# Mutating a minibinder against a Streptomyces SH3 domain-containing protein

The target is an SH3 domain-containing protein from Streptomyces lydicus.

Target sequence: MRTTPAHGRVDTPNGIDLNVRSGPSTAYRVVDTVRDGSVQPLRCRTNGSSVHGNERWYKLPHHRGYVSAHYVHAFRTVPWCRILGN

Starting binder: VAAKLKDLSPAEQKALFKKKLDKNLSPENKKAALAFYDKLPNGKVSEKIAKAVEKMPEKAQEVAQTAIQHHLIFNHLLAEGRILELLAGPDAAQ

Structure prediction before any mutation:
Amino acid sequence: MRTTPAHGRVDTPNGIDLNVRSGPSTAYRVVDTVRDGSVQPLRCRTNGSSVHGNERWYKLPHHRGYVSAHYVHAFRTVPWCRILGN
Amino acid sequence: VAAKLKDLSPAEQKALFKKKLDKNLSPENKKAALAFYDKLPNGKVSEKIAKAVEKMPEKAQEVAQTAIQHHLIFNHLLAEGRILELLAGPDAAQ
């Protein structure tokens, strides 16, 4: 039974910080950023607005927000977010 | 002319939802999102529907989750009164 969350490396063009948004869409406000090259825990995945043809979004733990999966190289499969409660 | 969300008819709200759908969505995901619109009024997902979706096979769950999430995004924008952003179409952003 796996007890640790999946992790992924942020990889953005030109090394800019990756926006963390309050929901899985570019329509949600930016609430934080994470640095290019950083390794981030990924709680779960959902789909949202498309970023360069990629509709996946990762939810960060502790209600930090969501990042587009287009800019994140997950190290293993990230489970679906629960529809209610998370 | 700025319209308040409560002044839009159900048909006008559905037209906005259809207009706002991400053009990069697959035809299957667009069809599912439109079909779910009539089943999830005001952006509410019942516990029964959520549990049923979470028990589906992976491929079916992926389609249903995508459809539901786009409905939730749309209702988020409606609740915040962001009519102009609803009319602008999908954004490209990091």

All structures and outcomes here come from computation, and none from experiment.

## E54P and E62L

What happens when two binder glutamates become proline and leucine? Predicted affinity falls sharply. In the parent sequence, E54 lies against target R82 and I83 and hydrogen-bonds to the I83 backbone, while E62 rests on target W80. Proline cannot make that bond and may distort the helix, though either mutation could be responsible.

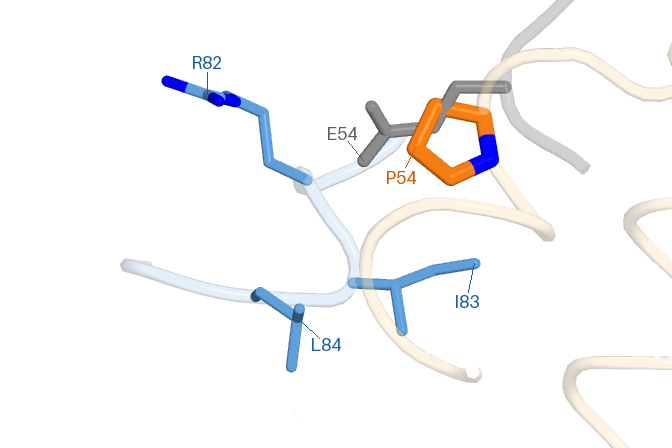
E54P is overlaid on the parent pose near target R82, I83 and L84, with the old side chain gray, the new one orange and target residues blue. Only one of the repeated predictions is pictured each time, with dashes for its possible hydrogen bonds; the text goes by what most predictions agree on, which may be fewer bonds.

## T66K and H70D

How do charges fare at binder positions 66 and 70? The mutant underperforms badly in silico. T66 hydrogen-bonds to target N47, and H70 sits against target G48. A long lysine or a charged aspartate may fit poorly so close to the target's backbone.

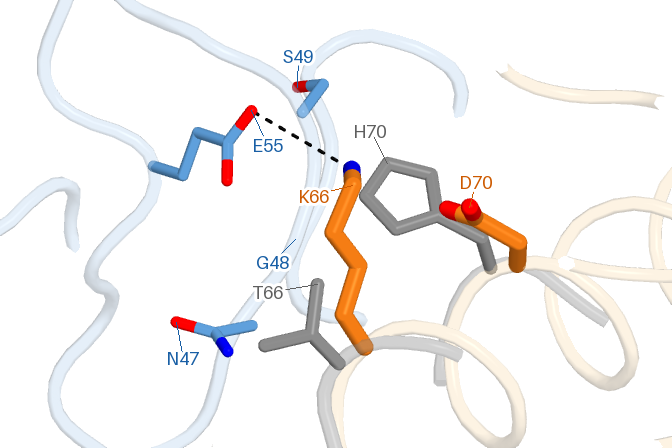
T66K and H70D appear with target N47, G48, S49 and E55.

## A50H and E58V

What about histidine at 50 with valine at 58? This is expected to be a much weaker binder. A50 nestles against target I83 and L84, where histidine may be too bulky. E58 contacts target W80 and forms a hydrogen bond with it that valine cannot supply.

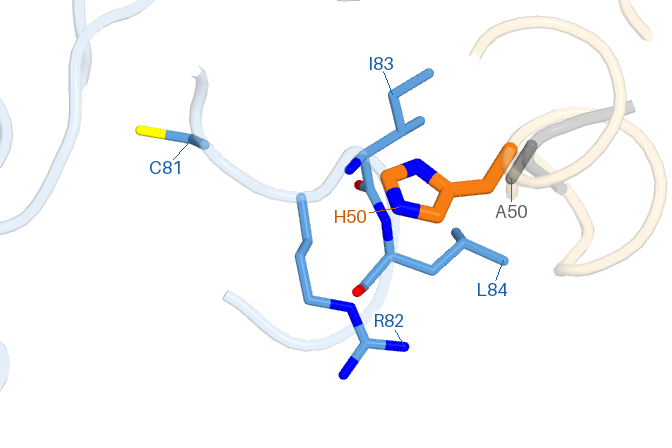
A50H is overlaid on the parent pose beside target C81 through L84.

## Q69M and I73L

Do two replacements of similar size make a difference? Predicted affinity is far lower. Binder Q69 hydrogen-bonds to target T46 and touches N47, while binder I73 fits against target S25, Y28 and G48. Methionine lacks the amide and leucine branches differently, so polarity, shape or both may matter.

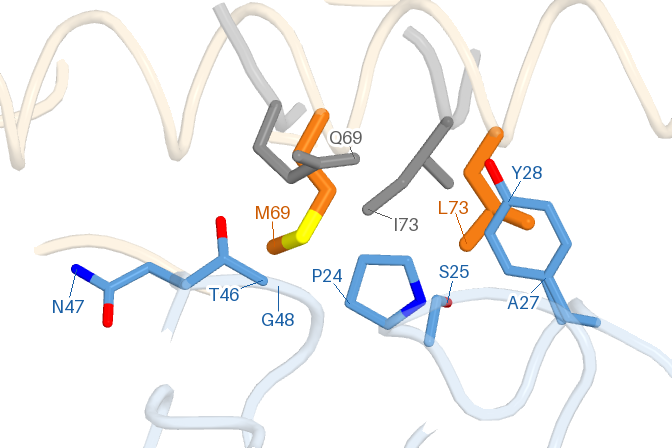
Q69M and I73L are overlaid on the parent pose near target S25, Y28, T46, N47 and G48.

## A50R

What does arginine alone do at binder position 50? Predicted affinity falls. Alanine's methyl group meets the hydrophobic target residues I83 and L84, which probably suit a long, charged side chain less well.

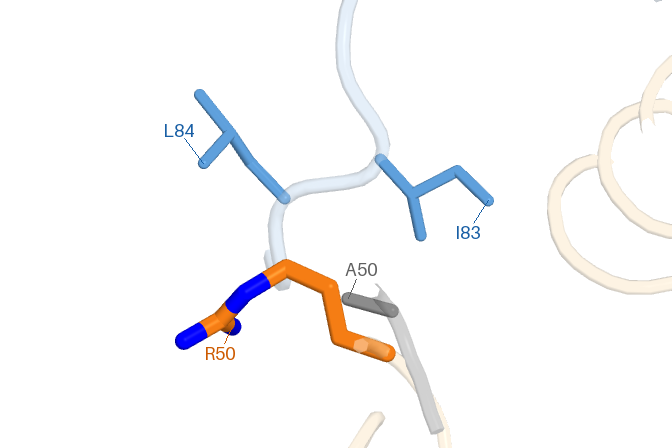
A50R is shown with target I83 and L84.

## A50Q and E54Q

Would neutral glutamines at 50 and 54 behave differently? This mutant also underperforms in silico. Both original residues touch target I83. Glutamine adds bulk at 50 and removes a negative charge beside target R82, but the mutant cannot be placed reliably enough to tell what happens to these contacts.

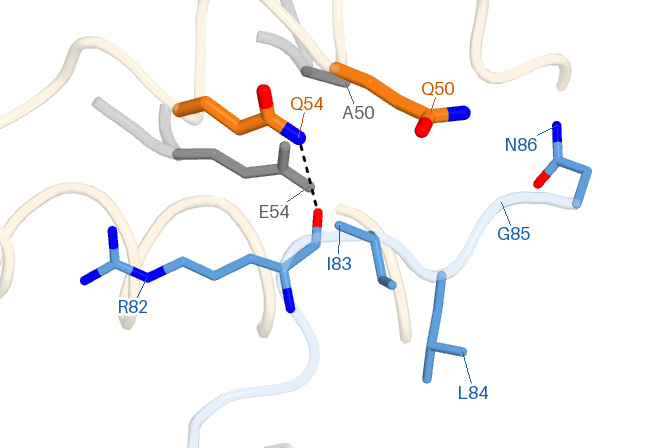
A50Q and E54Q appear beside target R82 through N86.

## A50M

Does hydrophobic methionine suit position 50? Predicted affinity drops steeply. Methionine matches target I83 and L84 in chemistry, so this result, together with the other replacements of binder A50, suggests that small size is what counts.

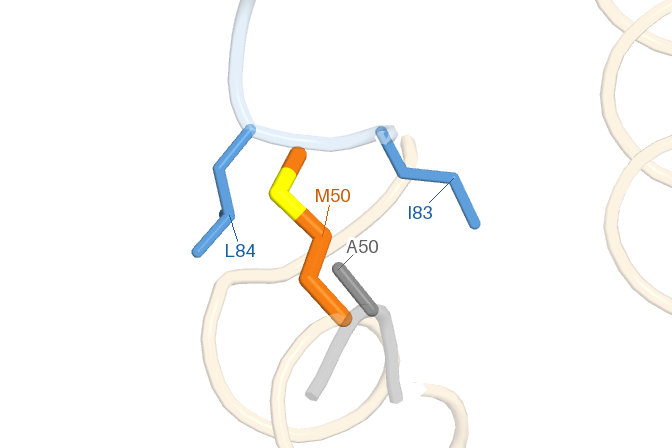
A50M is drawn next to target I83 and L84.

## I68S

What if binder I68 shrinks to serine? The mutant is expected to be a far weaker binder. I68 leans on target I83, and a small polar side chain probably leaves that hydrophobic residue poorly covered.

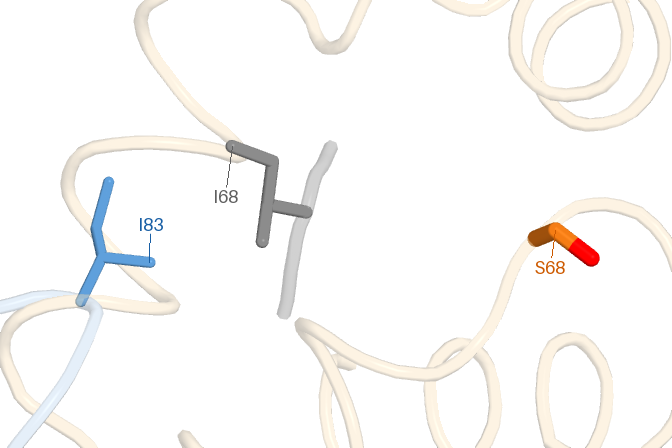
I68S is overlaid on the parent pose beside target I83.

## K18R

Does exchanging one positive residue for another matter? Predicted affinity rises, and this mutant replaces the starting binder as the parent sequence. Neither lysine nor arginine at binder position 18 keeps a consistent contact with the target, so the contacts do not explain the gain.

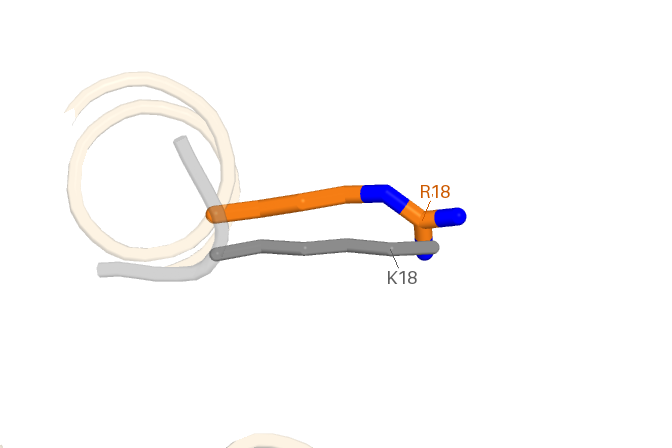
K18R is shown with no target residue near enough to draw.

## Q65H and R82Y

How does the binder respond to rings at its positions 65 and 82? It underperforms the new parent sequence by a wide margin in silico. Q65 touches target N47, W80 and I83, and binder R82 hydrogen-bonds to the backbone of target A27. Rigid rings may lack the reach of either flexible side chain.

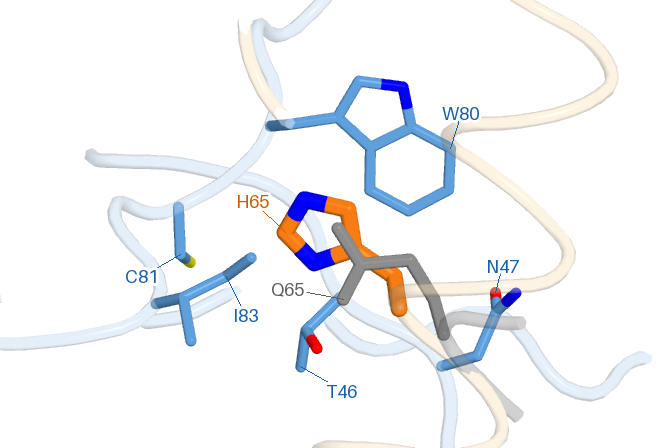
Q65H appears among target T46, N47, W80, C81 and I83.

## E62D and Q69L

What follows from a shorter acid at 62 and leucine at 69? Predicted affinity is much lower. In the parent sequence, E62 forms salt bridges with target R45 and R56, hydrogen-bonds to N47 and rests on W80. Aspartate may fall short of those partners, while leucine removes the binder's amide beside target N47.

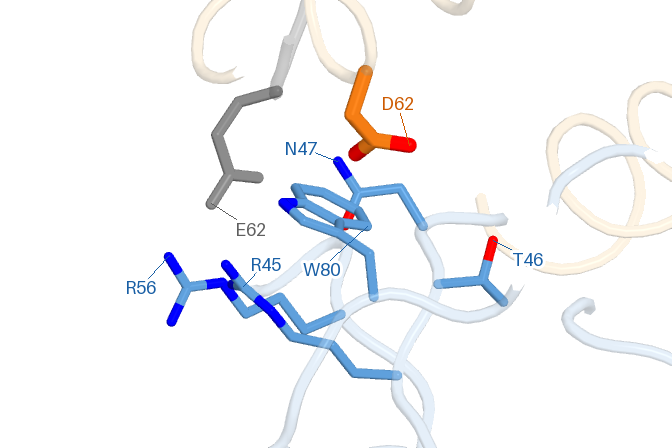
E62D is overlaid on the parent pose near target R45, N47, R56 and W80.

## N24H and L72I

What do histidine at 24 and isoleucine at 72 bring? The mutant outperforms the parent sequence in silico, and both mutations are kept. Binder position 24 only grazes target S50, before and after. Position 72 brushes target Y28 and now I83 too. Elsewhere, hydrogen bonds appear from binder S26 to target E55 and from binder H70 to the target's G48 backbone, suggesting an indirect benefit.

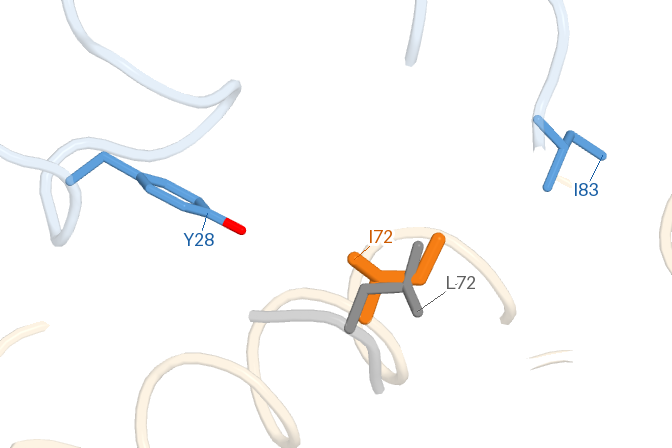
L72I is shown with target Y28 and I83.

## Y37W

How does a larger aromatic residue fare at binder position 37? Predicted affinity falls a long way. Y37 has no lasting contact with the target, so the interface offers no explanation. Tryptophan might disturb the binder's own fold.

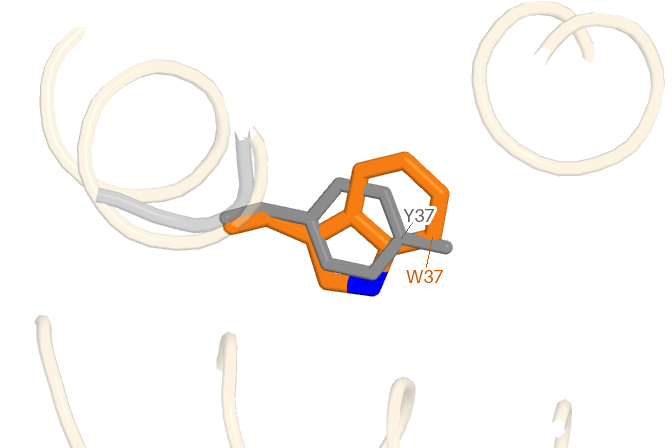
Y37W is overlaid on the parent pose, with no target residue close enough to draw.

## A50R and E54Y

What happens when arginine at 50 is paired with tyrosine at 54? A much weaker binder is expected. In the parent sequence, E54 now has a salt bridge to target R82 as well as its hydrogen bond to the I83 backbone. Tyrosine gives up the charge, and arginine may again crowd target I83 and L84.

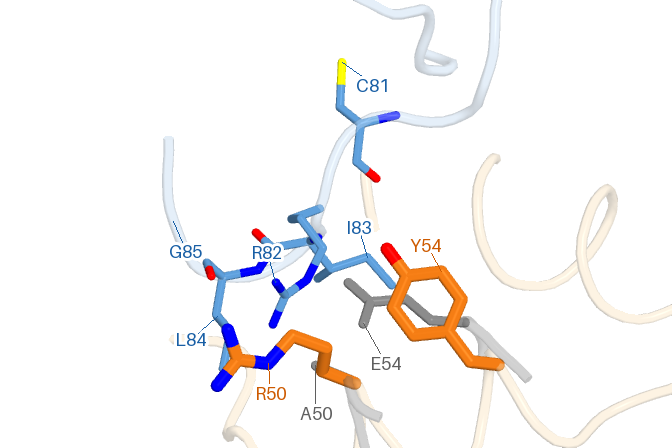
A50R and E54Y are overlaid on the parent pose beside target C81 through G85.

## A35E and L86V

What comes of glutamate at 35 and valine at 86? Predicted affinity is higher, and both join the parent sequence. Binder position 35 has no stable target contact either way, but V86 settles against target A27, which leucine only skimmed. Binder Q94 also gains contact with target L18 and hydrogen bonds to the D17 and N19 backbones, while binder T66 loses a hydrogen bond to target E55. Valine may allow a closer fit, though neither mutation is tested alone.

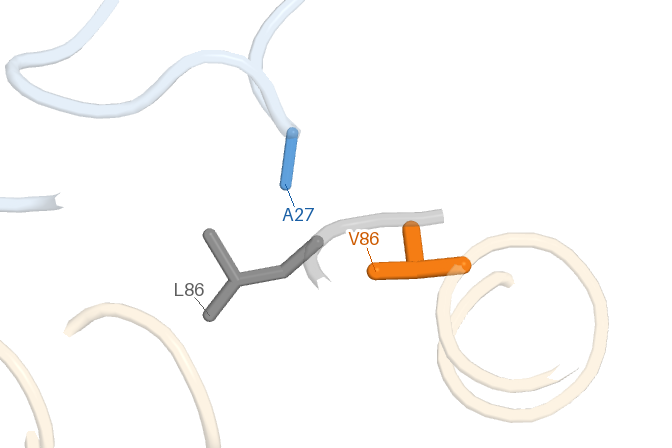
L86V appears beside target A27, with the old binder overlaid on the new pose.

## I68V and H70S

What if binder positions 68 and 70 both get smaller? Predicted affinity rises, and both mutations are carried forward. V68 keeps the hydrophobic contact with target I83, which serine at 68 probably could not. S70 gives up histidine's contact with target S49 and its hydrogen bond to the G48 backbone. Meanwhile, binder H24 gains a backbone hydrogen bond to target S50, and binder L25 and S26 meet target E55 and G53, respectively. These gains may outweigh the loss, but neither mutation can take sole credit.

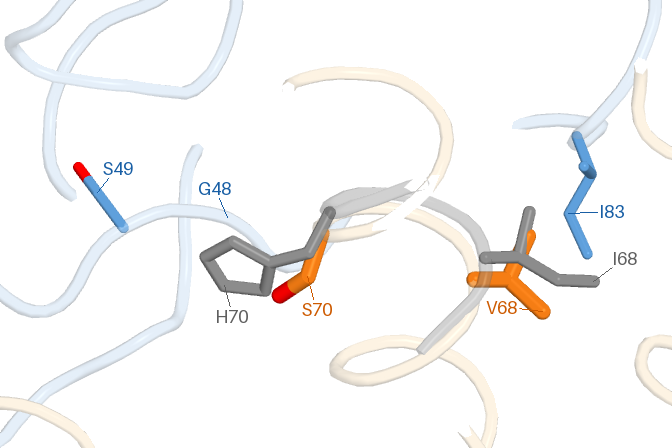
I68V and H70S are shown with target G48, S49 and I83.

## The resulting binder

The best design overall carries K18R, N24H, A35E, I68V, H70S, L72I and L86V. Its predicted affinity is far higher than the starting binder's, and its interface is modelled with confidence.

Final sequence: VAAKLKDLSPAEQKALFRKKLDKHLSPENKKAALEFYDKLPNGKVSEKIAKAVEKMPEKAQEVAQTAVQSHIIFNHLLAEGRILEVLAGPDAAQ

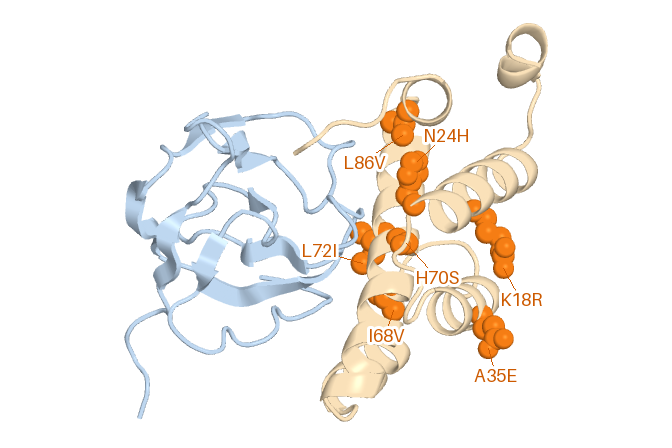
The final complex shows the target in pale blue and the binder in pale orange, with mutated side chains as orange spheres.

## What this target wants from a binder

The predictions favor a snug hydrophobic setting for target I83, built from a small alanine at binder position 50, V53 and a nonpolar branched residue at 68. Beside it, binder E54 hydrogen-bonds to the I83 backbone.

Around target R45, R56 and W80, they favor long acidic side chains, supplied by binder E58 and E62. Near target T46 and N47, they favor the binder's neutral polar Q65, T66 and Q69. Binder I73, H76, L77 and V86 cover the target loop from S25 to Y28, where binder R82 adds a hydrogen bond. Binder residues 24 to 26 and Q94 extend the interface. Many of these preferences rest on paired mutations or on modelled contacts alone.

The predictions argue most directly against enlarging binder position 50, placing serine at 68 or putting tryptophan at 37. More tentatively, they discourage replacing the glutamates at 54, 58 and 62 or the polar residues at 65, 66 and 69.